# Side-chain chemistry of a nanobody against a GOLD domain-containing protein

A surface that mixes charged and nonpolar groups poses a double problem for a binder, which must cover the nonpolar patches without stripping water from charges it cannot pair. The site examined here, on a GOLD domain-containing protein from Flavobacteriales, is of this kind: it consists mostly of β-strands bearing acidic, basic, aliphatic and aromatic side chains. All structures and binding outcomes described here are computational predictions, not measurements.

Target sequence: MKSLLKISLAAIIFGISFTSCKDDDDYQTIESVDKVKIDSVKIVNDTMDVFSVQSIRTYSTYSSGCKGFYGYDYVHLSDLERDITAYQFTTNGPCTQAIYTGANQINFRPQKVGTYTFKFWNGDNSWITKTIVVE

Starting nanobody sequence: EVQLVESGGGVVQPGGSLRLSCAASGFTSSNDILYWYRQAAGIERELIATIDSDGDTRYVDSVKGRFTISRDNSENTMYLQMNSLRAEDTGLYYCARRELLLNDQQYWGQGTLVTVSS

In silico complex, binder last:
Amino acid sequence: MKSLLKISLAAIIFGISFTSCKDDDDYQTIESVDKVKIDSVKIVNDTMDVFSVQSIRTYSTYSSGCKGFYGYDYVHLSDLERDITAYQFTTNGPCTQAIYTGANQINFRPQKVGTYTFKFWNGDNSWITKTIVVE
Amino acid sequence: EVQLVESGGGVVQPGGSLRLSCAASGFTSSNDILYWYRQAAGIERELIATIDSDGDTRYVDSVKGRFTISRDNSENTMYLQMNSLRAEDTGLYYCARRELLLNDQQYWGQGTLVTVSS
Repeated sequence: MKSLLKISLAAIIFGISFTSCKDDDDYQTIESVDKVKIDSVKIVNDTMDVFSVQSIRTYSTYSSGCKGFYGYDYVHLSDLERDITAYQFTTNGPCTQAIYTGANQINFRPQKVGTYTFKFWNGDNSWITKTIVVE
Repeated sequence: EVQLVESGGGVVQPGGSLRLSCAASGFTSSNDILYWYRQAAGIERELIATIDSDGDTRYVDSVKGRFTISRDNSENTMYLQMNSLRAEDTGLYYCARRELLLNDQQYWGQGTLVTVSS
């Protein structure tokens, strides 16, 4: 009884191994990179010490499993001003069809005291503004 | 062999205008972010303007309303129109290109000198 089940399991495992004949087609490559809006931003502490670090989290929605977070363009407009744009990648298919939200973070370690203003691109010339007071 | 070459720098009086150009060659993708930086003597290189592949622009406050970044993808060239120039605008002006799709690397030109003096 148990030995017949072991033989059947081995045959199933062997058959499954040969069904991966689309391995070359399973390798996805990035076909494009474009802006993705930042839906929301989480800052844990709106006050912090200079030279300390905190993570700033951004959330974006992706329309399929072929899309995901590529990176930020993090622009220093002044000592105390930061503009952030998020970029998504798109790969060739096939993809899961689920819309999903991804979270990514920026590690902020200020070198100067003052009130920092962060602007996060929210699509259509819209920006989310956040401030952190650095002491 | 990728290259960025700036041109259009020179000597101009306060209140004058210059147009800088940045010619790109050897790049195979238009999926990029383009930047103008400047460096005054004894100071770290600073960002002044950026333009993305969608044509969206950002400027530092010190140049807002005076400088205009633009791009012509058919000529693989970026421009900086500089108006109402001031003495503090004197410096080496560099173009930079962040290549997003292939290797996510940033490339730099050699710089073009702008001198604003009376």

Residues are numbered sequentially along each chain, not by an antibody scheme. In the starting model, the binder's CDR1 loop meets target Val33, Asp73 and Tyr87. CDR2 forms salt bridges with target Lys35 and Asp83, while CDR3 reaches target Ser32, Val33, Tyr70, Tyr72, Asp73 and Tyr87. Each mutant is built from, and compared with, the best design so far, called the incumbent.

## 1. D56N + D104S

Predicted affinity after D56N + D104S stands far below that of the incumbent, here the starting design. Binder Asp56 originally forms a salt bridge with target Lys35, and binder Asp104 rests against target Tyr70. The mutant cannot be placed reliably on the target. Losing either interaction could be responsible, and the pair does not separate them.

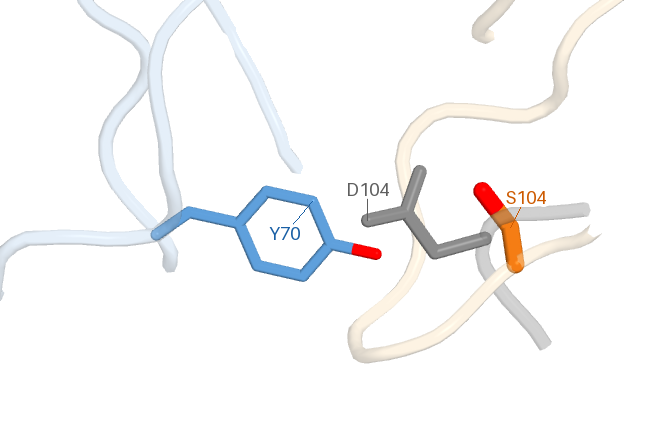
D104S near target Tyr70, with the mutant laid onto the incumbent's pose, the old side chain in gray, the new in orange and the target in blue. Throughout, dashed lines are the polar contacts of just the one model drawn; the text counts only contacts that most of the models share.

## 2. L100Y

Following L100Y, modelled binding is greatly reduced. Binder Leu100 lies against target Val33 and Tyr87, and its backbone hydrogen-bonds to target Tyr70. With tyrosine, no dependable binding geometry emerges. A plausible inference is that the longer, rigid phenol does not fit a space suited to leucine.

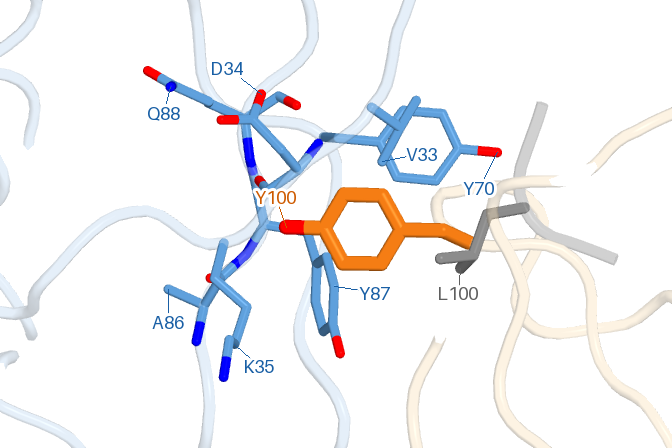
L100Y laid onto the incumbent's pose, among target residues including Val33, Tyr70 and Tyr87.

## 3. S30T

If S30T is tested, it should come out about level with the incumbent, which is retained. Neither serine nor threonine at this CDR1 position makes a persistent contact with the target, so the added methyl group apparently has little to act on.

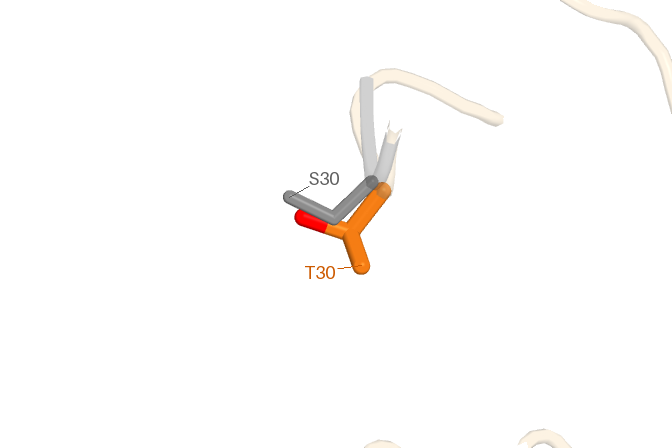
S30T, with no target residue near enough to be drawn.

## 4. L101D

Computed affinity after L101D stands roughly level with the incumbent's, and the mutation is not kept. Binder Leu101 sits against target Ser32, whereas Asp101 makes a backbone hydrogen bond to target Tyr70.

Other contacts reorganize. Binder Glu99 gains a backbone hydrogen bond to target Tyr70 as binder Leu100 loses its own, binder Leu102 meets target Ile30, and binder Arg58 hydrogen-bonds to target Thr85. The salt bridge from binder Arg98 to target Asp73 disappears. These gains and losses may approximately cancel.

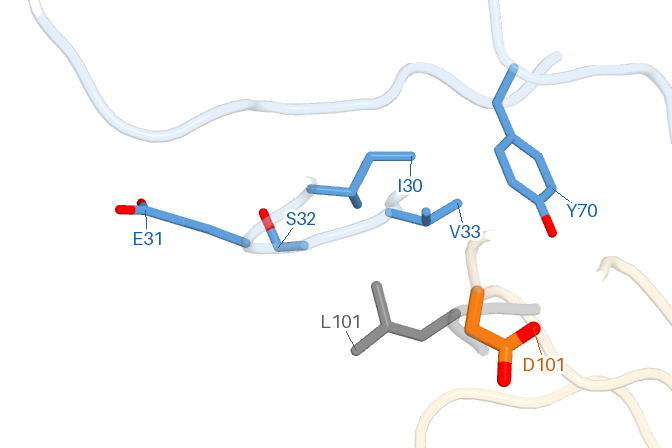
L101D beside target Ile30, Glu31, Ser32, Val33 and Tyr70.

## 5. R98I

Following R98I, predicted binding falls sharply. Arg98, in the binder's CDR3, hydrogen-bonds to the backbone of target Tyr72 and pairs with target Asp73. An isoleucine side chain can do neither, and the mutant has no well-defined pose. Since L101D loses the salt bridge at no net cost, the backbone bond or arginine's reach may matter more than the ion pair.

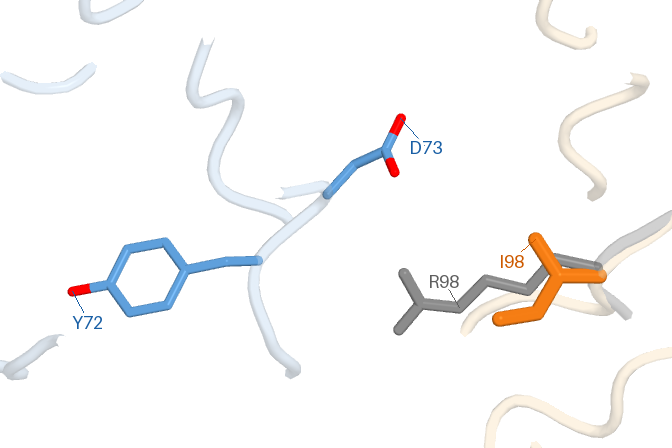
R98I laid onto the incumbent's pose, with target Tyr72 and Asp73.

## 6. R58A + D104S

R58A + D104S is expected to come out far behind the incumbent. Binder Arg58 lies along target Leu77 and Trp127 and forms a salt bridge with target Asp83, while binder Asp104 contacts target Tyr70. Alanine lacks both arginine's length and its charge, and the mutant's placement is uncertain. However, D104S is shared with the first mutant, so the loss cannot be assigned to R58A alone.

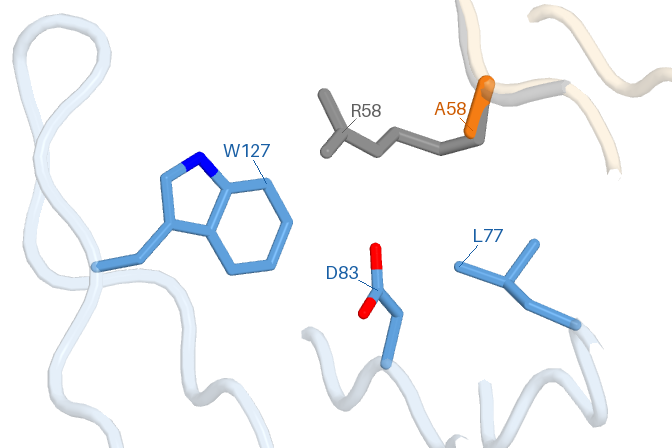
R58A laid onto the incumbent's pose, with target Leu77, Asp83 and Trp127.

## 7. G55D

Predicted affinity after G55D stands above that of the incumbent, and this mutant takes its place. Neither glycine nor aspartate at this CDR2 position engages the target consistently, so contacts do not explain the gain. Aspartate might restrict the loop's flexibility or strengthen its negative potential around target Lys35.

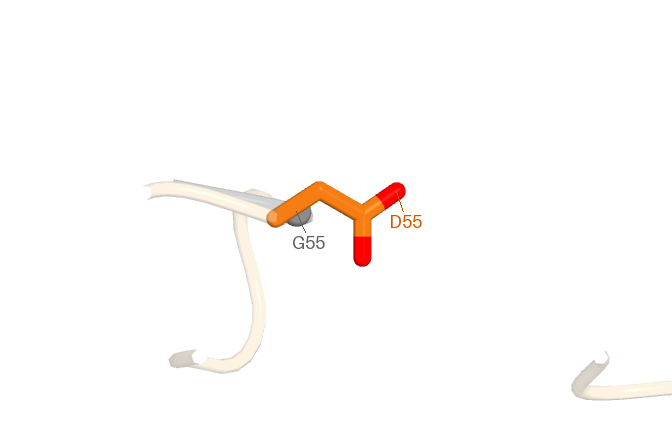
G55D, with no target residue within drawing distance.

## 8. T50W + D56Y

Following T50W + D56Y, computed binding is much reduced. Binder Thr50 has no stable partner, whereas Trp50 reaches target Val75. Binder Tyr56 gives up the aspartate's salt bridge to target Lys35 for packing and a hydrogen bond with target Trp127, and binder Leu100 gains contact with target Tyr70. The new packing apparently fails to repay the lost charge pair, the cost of accommodating bulky rings, or both.

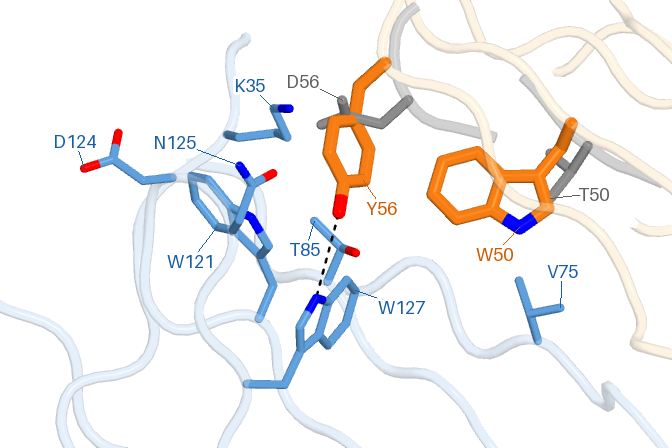
T50W + D56Y among target residues including Lys35, Val75 and Trp127.

## 9. L102P

If L102P is tested, it should come out ahead of the incumbent, and it is carried forward with G55D. Binder Leu102 makes no lasting target contact, and Pro102 only grazes target Tyr70, but binder Leu100 and Leu101 now both press against that ring. Proline restricts backbone rotation and may hold CDR3 in a shape that presents these neighbours better.

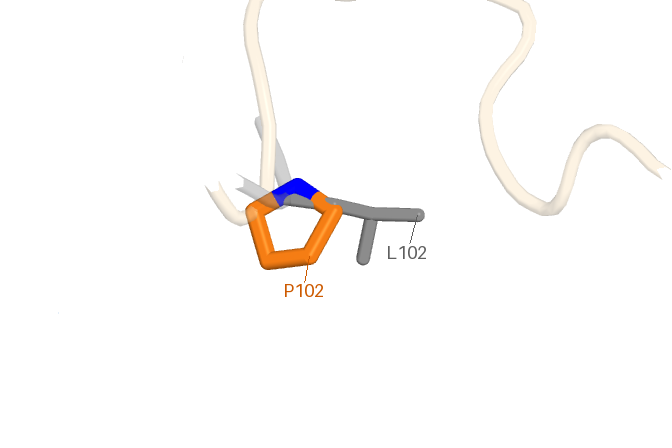
L102P, with no target residue close enough to appear.

## 10. R58W + R98V

Modelled affinity after R58W + R98V stands far below the incumbent's. The binder loses the arginines that pair with target Asp83 and Asp73, along with the side chain that bonds to the target Tyr72 backbone, and no convincing complex results. Binder Arg58 also lies near the like charge of target Lys119, but any relief from removing that repulsion seems to be outweighed.

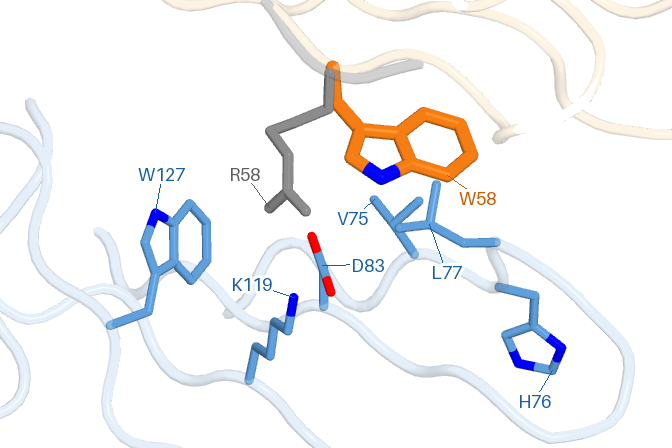
R58W laid onto the incumbent's pose, near target residues including Leu77, Asp83, Lys119 and Trp127.

## 11. R58E + N103I

Following R58E + N103I, predicted binding is strongly reduced. Binder Glu58 still touches target Trp127, but it sets a negative charge against target Asp83, where arginine offers a salt bridge. Binder position 103 only brushes target Tyr70 as either residue, and binder Leu101 loses its contact with that ring. Charge reversal is the likelier cause, although it is not isolated.

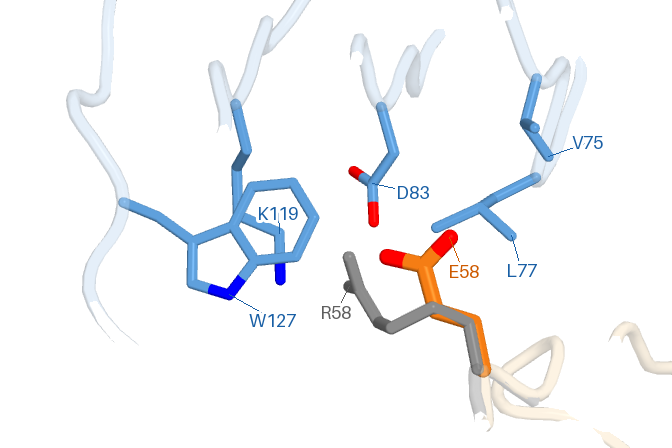
R58E with target Val75, Leu77, Asp83, Lys119 and Trp127.

## 12. D52G + D54R

D52G + D54R is expected to fall far behind the incumbent. Binder Asp52 and Asp54 both form salt bridges with target Lys35. The mutations delete one carboxylate and replace the other with a positive group, leaving no trustworthy pose. Together they probably spoil the acidic surroundings that accommodate the lysine.

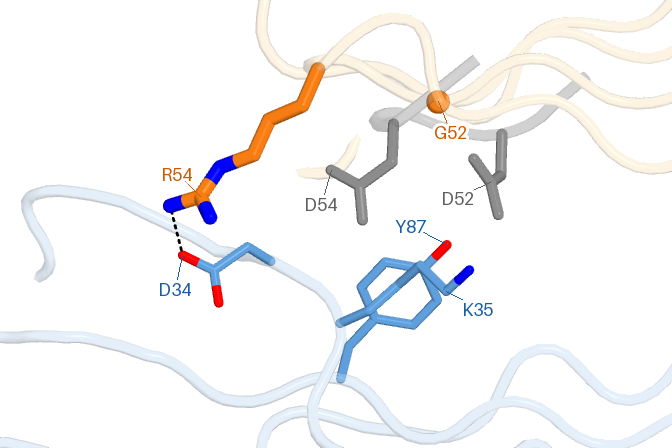
D52G + D54R near target Asp34, Lys35 and Tyr87.

## 13. D32S + S53T

Computed affinity after D32S + S53T stands above that of the incumbent, and both mutations are adopted. Binder Ser53 scarcely reaches target Tyr87, whereas Thr53, with its extra methyl group, packs against it. Binder position 32 has no regular target contact before or after, and framework Leu47 loses contact with target Val75. The threonine packing is a plausible source of the gain, but removing the charge of binder Asp32 may also contribute.

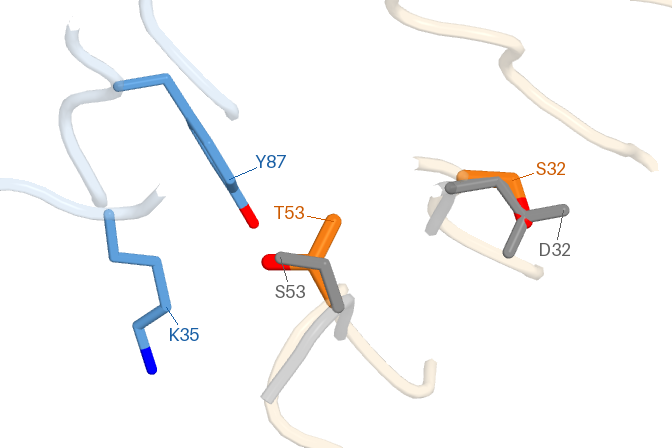
D32S + S53T with target Lys35 and Tyr87.

## 14. D52N

Following D52N, modelled binding is reduced. Binder Asp52 both packs against target Lys35 and pairs with its charge, while Asn52 makes only glancing contact with target Lys35 and Tyr87. Because the amide is nearly the same size as the carboxylate, this single mutation suggests that the charge itself is useful.

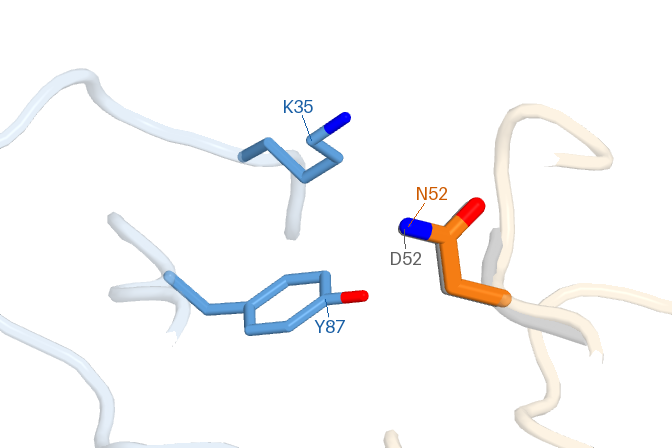
D52N beside target Lys35 and Tyr87.

## 15. T53S + L101F

If T53S + L101F is tested, it should come out far behind the incumbent. Returning binder position 53 to serine leaves only marginal contact with target Tyr87. Binder Leu101 by now lies across target Ile30, Ser32 and Val33, and Phe101 exchanges the Ser32 contact for one with target Glu31. The missing methyl group, a poorer fit of the aromatic ring, or both could account for the loss.

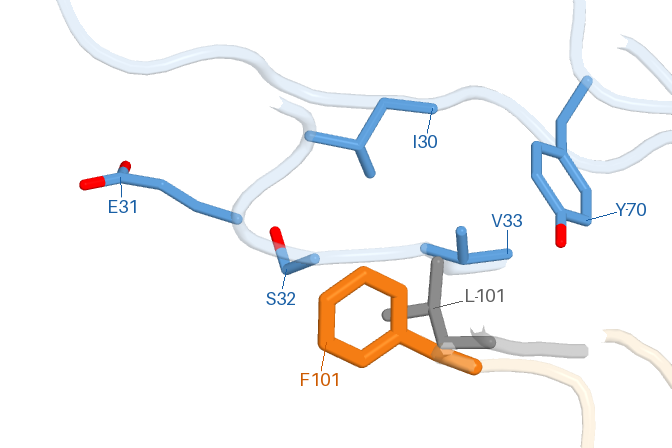
L101F with target Ile30, Glu31, Ser32, Val33 and Tyr70.

## 16. T50F + T53D

Predicted affinity after T50F + T53D stands far below the incumbent's. Binder Phe50 packs against target Val75, which threonine hardly reaches, but binder Asp53 trades the packing on target Tyr87 for faint contact with that residue and target Val33. The binder also moves on the target. As with T50W, a ring at position 50 accompanies a large loss, though in both cases a second mutation may be responsible.

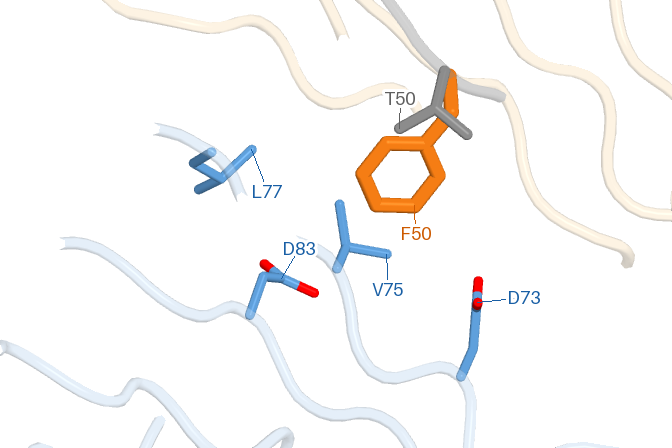
T50F near target Asp73, Val75, Leu77 and Asp83.

## 17. R98Y

Following R98Y, computed binding drops steeply. Binder Tyr98 keeps neither of arginine's links to target Tyr72 and Asp73 and finds no consistent partner. The binder settles into a different pose, in which its Asp104 hydrogen-bonds to target Tyr70. Taken with R98I, this suggests that neither aliphatic nor aromatic bulk substitutes for the guanidinium group.

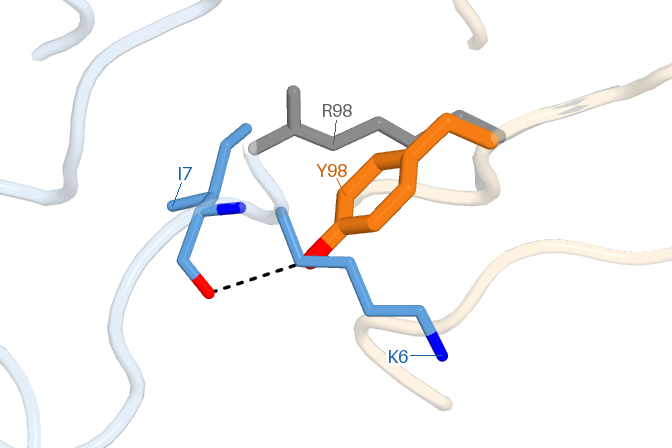
R98Y with the incumbent laid onto the mutant's pose, near target Lys6 and Ile7.

## 18. N31L

N31L is expected to come out about level with the incumbent and is not retained. Binder Asn31 hydrogen-bonds to the backbone of target Val33, whereas Leu31 packs against that residue, so nonpolar contact may compensate for the lost bond. The salt bridge between binder Arg98 and target Asp73 again disappears without an evident net penalty.

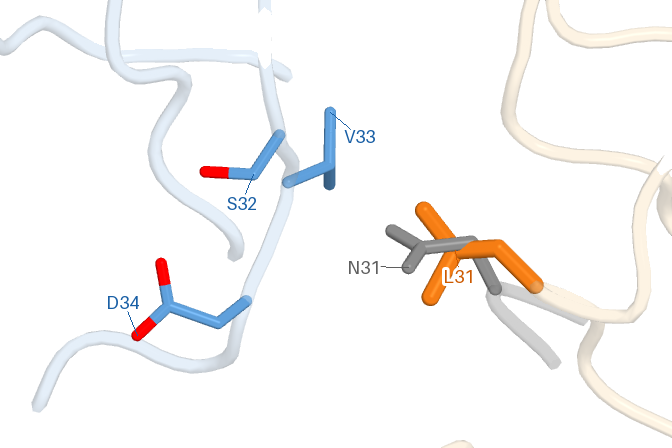
N31L beside target Ser32, Val33 and Asp34.

## The best design and the preferences of the site

The best design of the series carries D32S + S53T + G55D + L102P. Its predicted binding is far better than that of the starting nanobody, and its interface is modelled with confidence.

Final sequence: EVQLVESGGGVVQPGGSLRLSCAASGFTSSNSILYWYRQAAGIERELIATIDTDDDTRYVDSVKGRFTISRDNSENTMYLQMNSLRAEDTGLYYCARRELLPNDQQYWGQGTLVTVSS

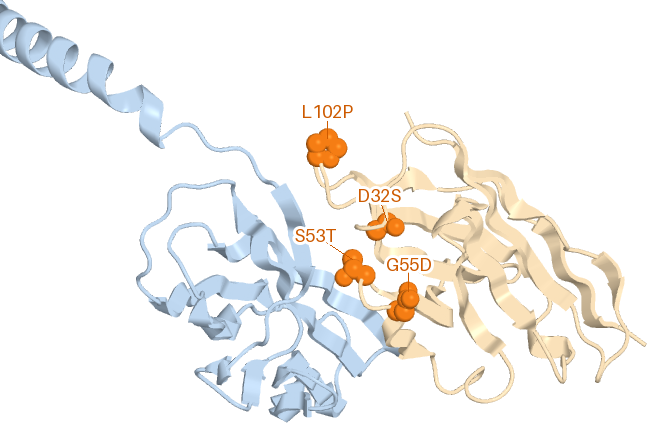
The whole final complex, with the target in pale blue, the binder in pale orange and the side chains that differ from the start as orange spheres.

The predictions favor complementary charge in CDR2: binder Asp52, Asp54 and Asp56 around target Lys35, and binder Arg58 against target Asp83 and Trp127. Of these, only Asp52 is examined in isolation. They also favor arginine at binder position 98, where it reaches target Asp73 and the Tyr72 backbone, although the salt bridge itself appears dispensable in some mutants. Binder Ile33 and Tyr35 also meet target Asp73 but are never varied.

For packing, the predictions favor moderately sized side chains: leucine at binder position 100, against target Val33, Tyr70 and Tyr87, and threonine at position 53, which arrives together with binder Ser32. Binder Asp55 and Pro102 help with little or no direct contact, while positions 30, 31 and 101 tolerate threonine, leucine and aspartate, respectively.

The changes to avoid, on these predictions, are neutralizing or reversing the paired CDR2 charges, replacing binder Arg98, and enlarging binder Leu100 to tyrosine. Aromatic rings at binder positions 50 and 101 and serine at 104 also warrant caution, though they appear only alongside other mutations.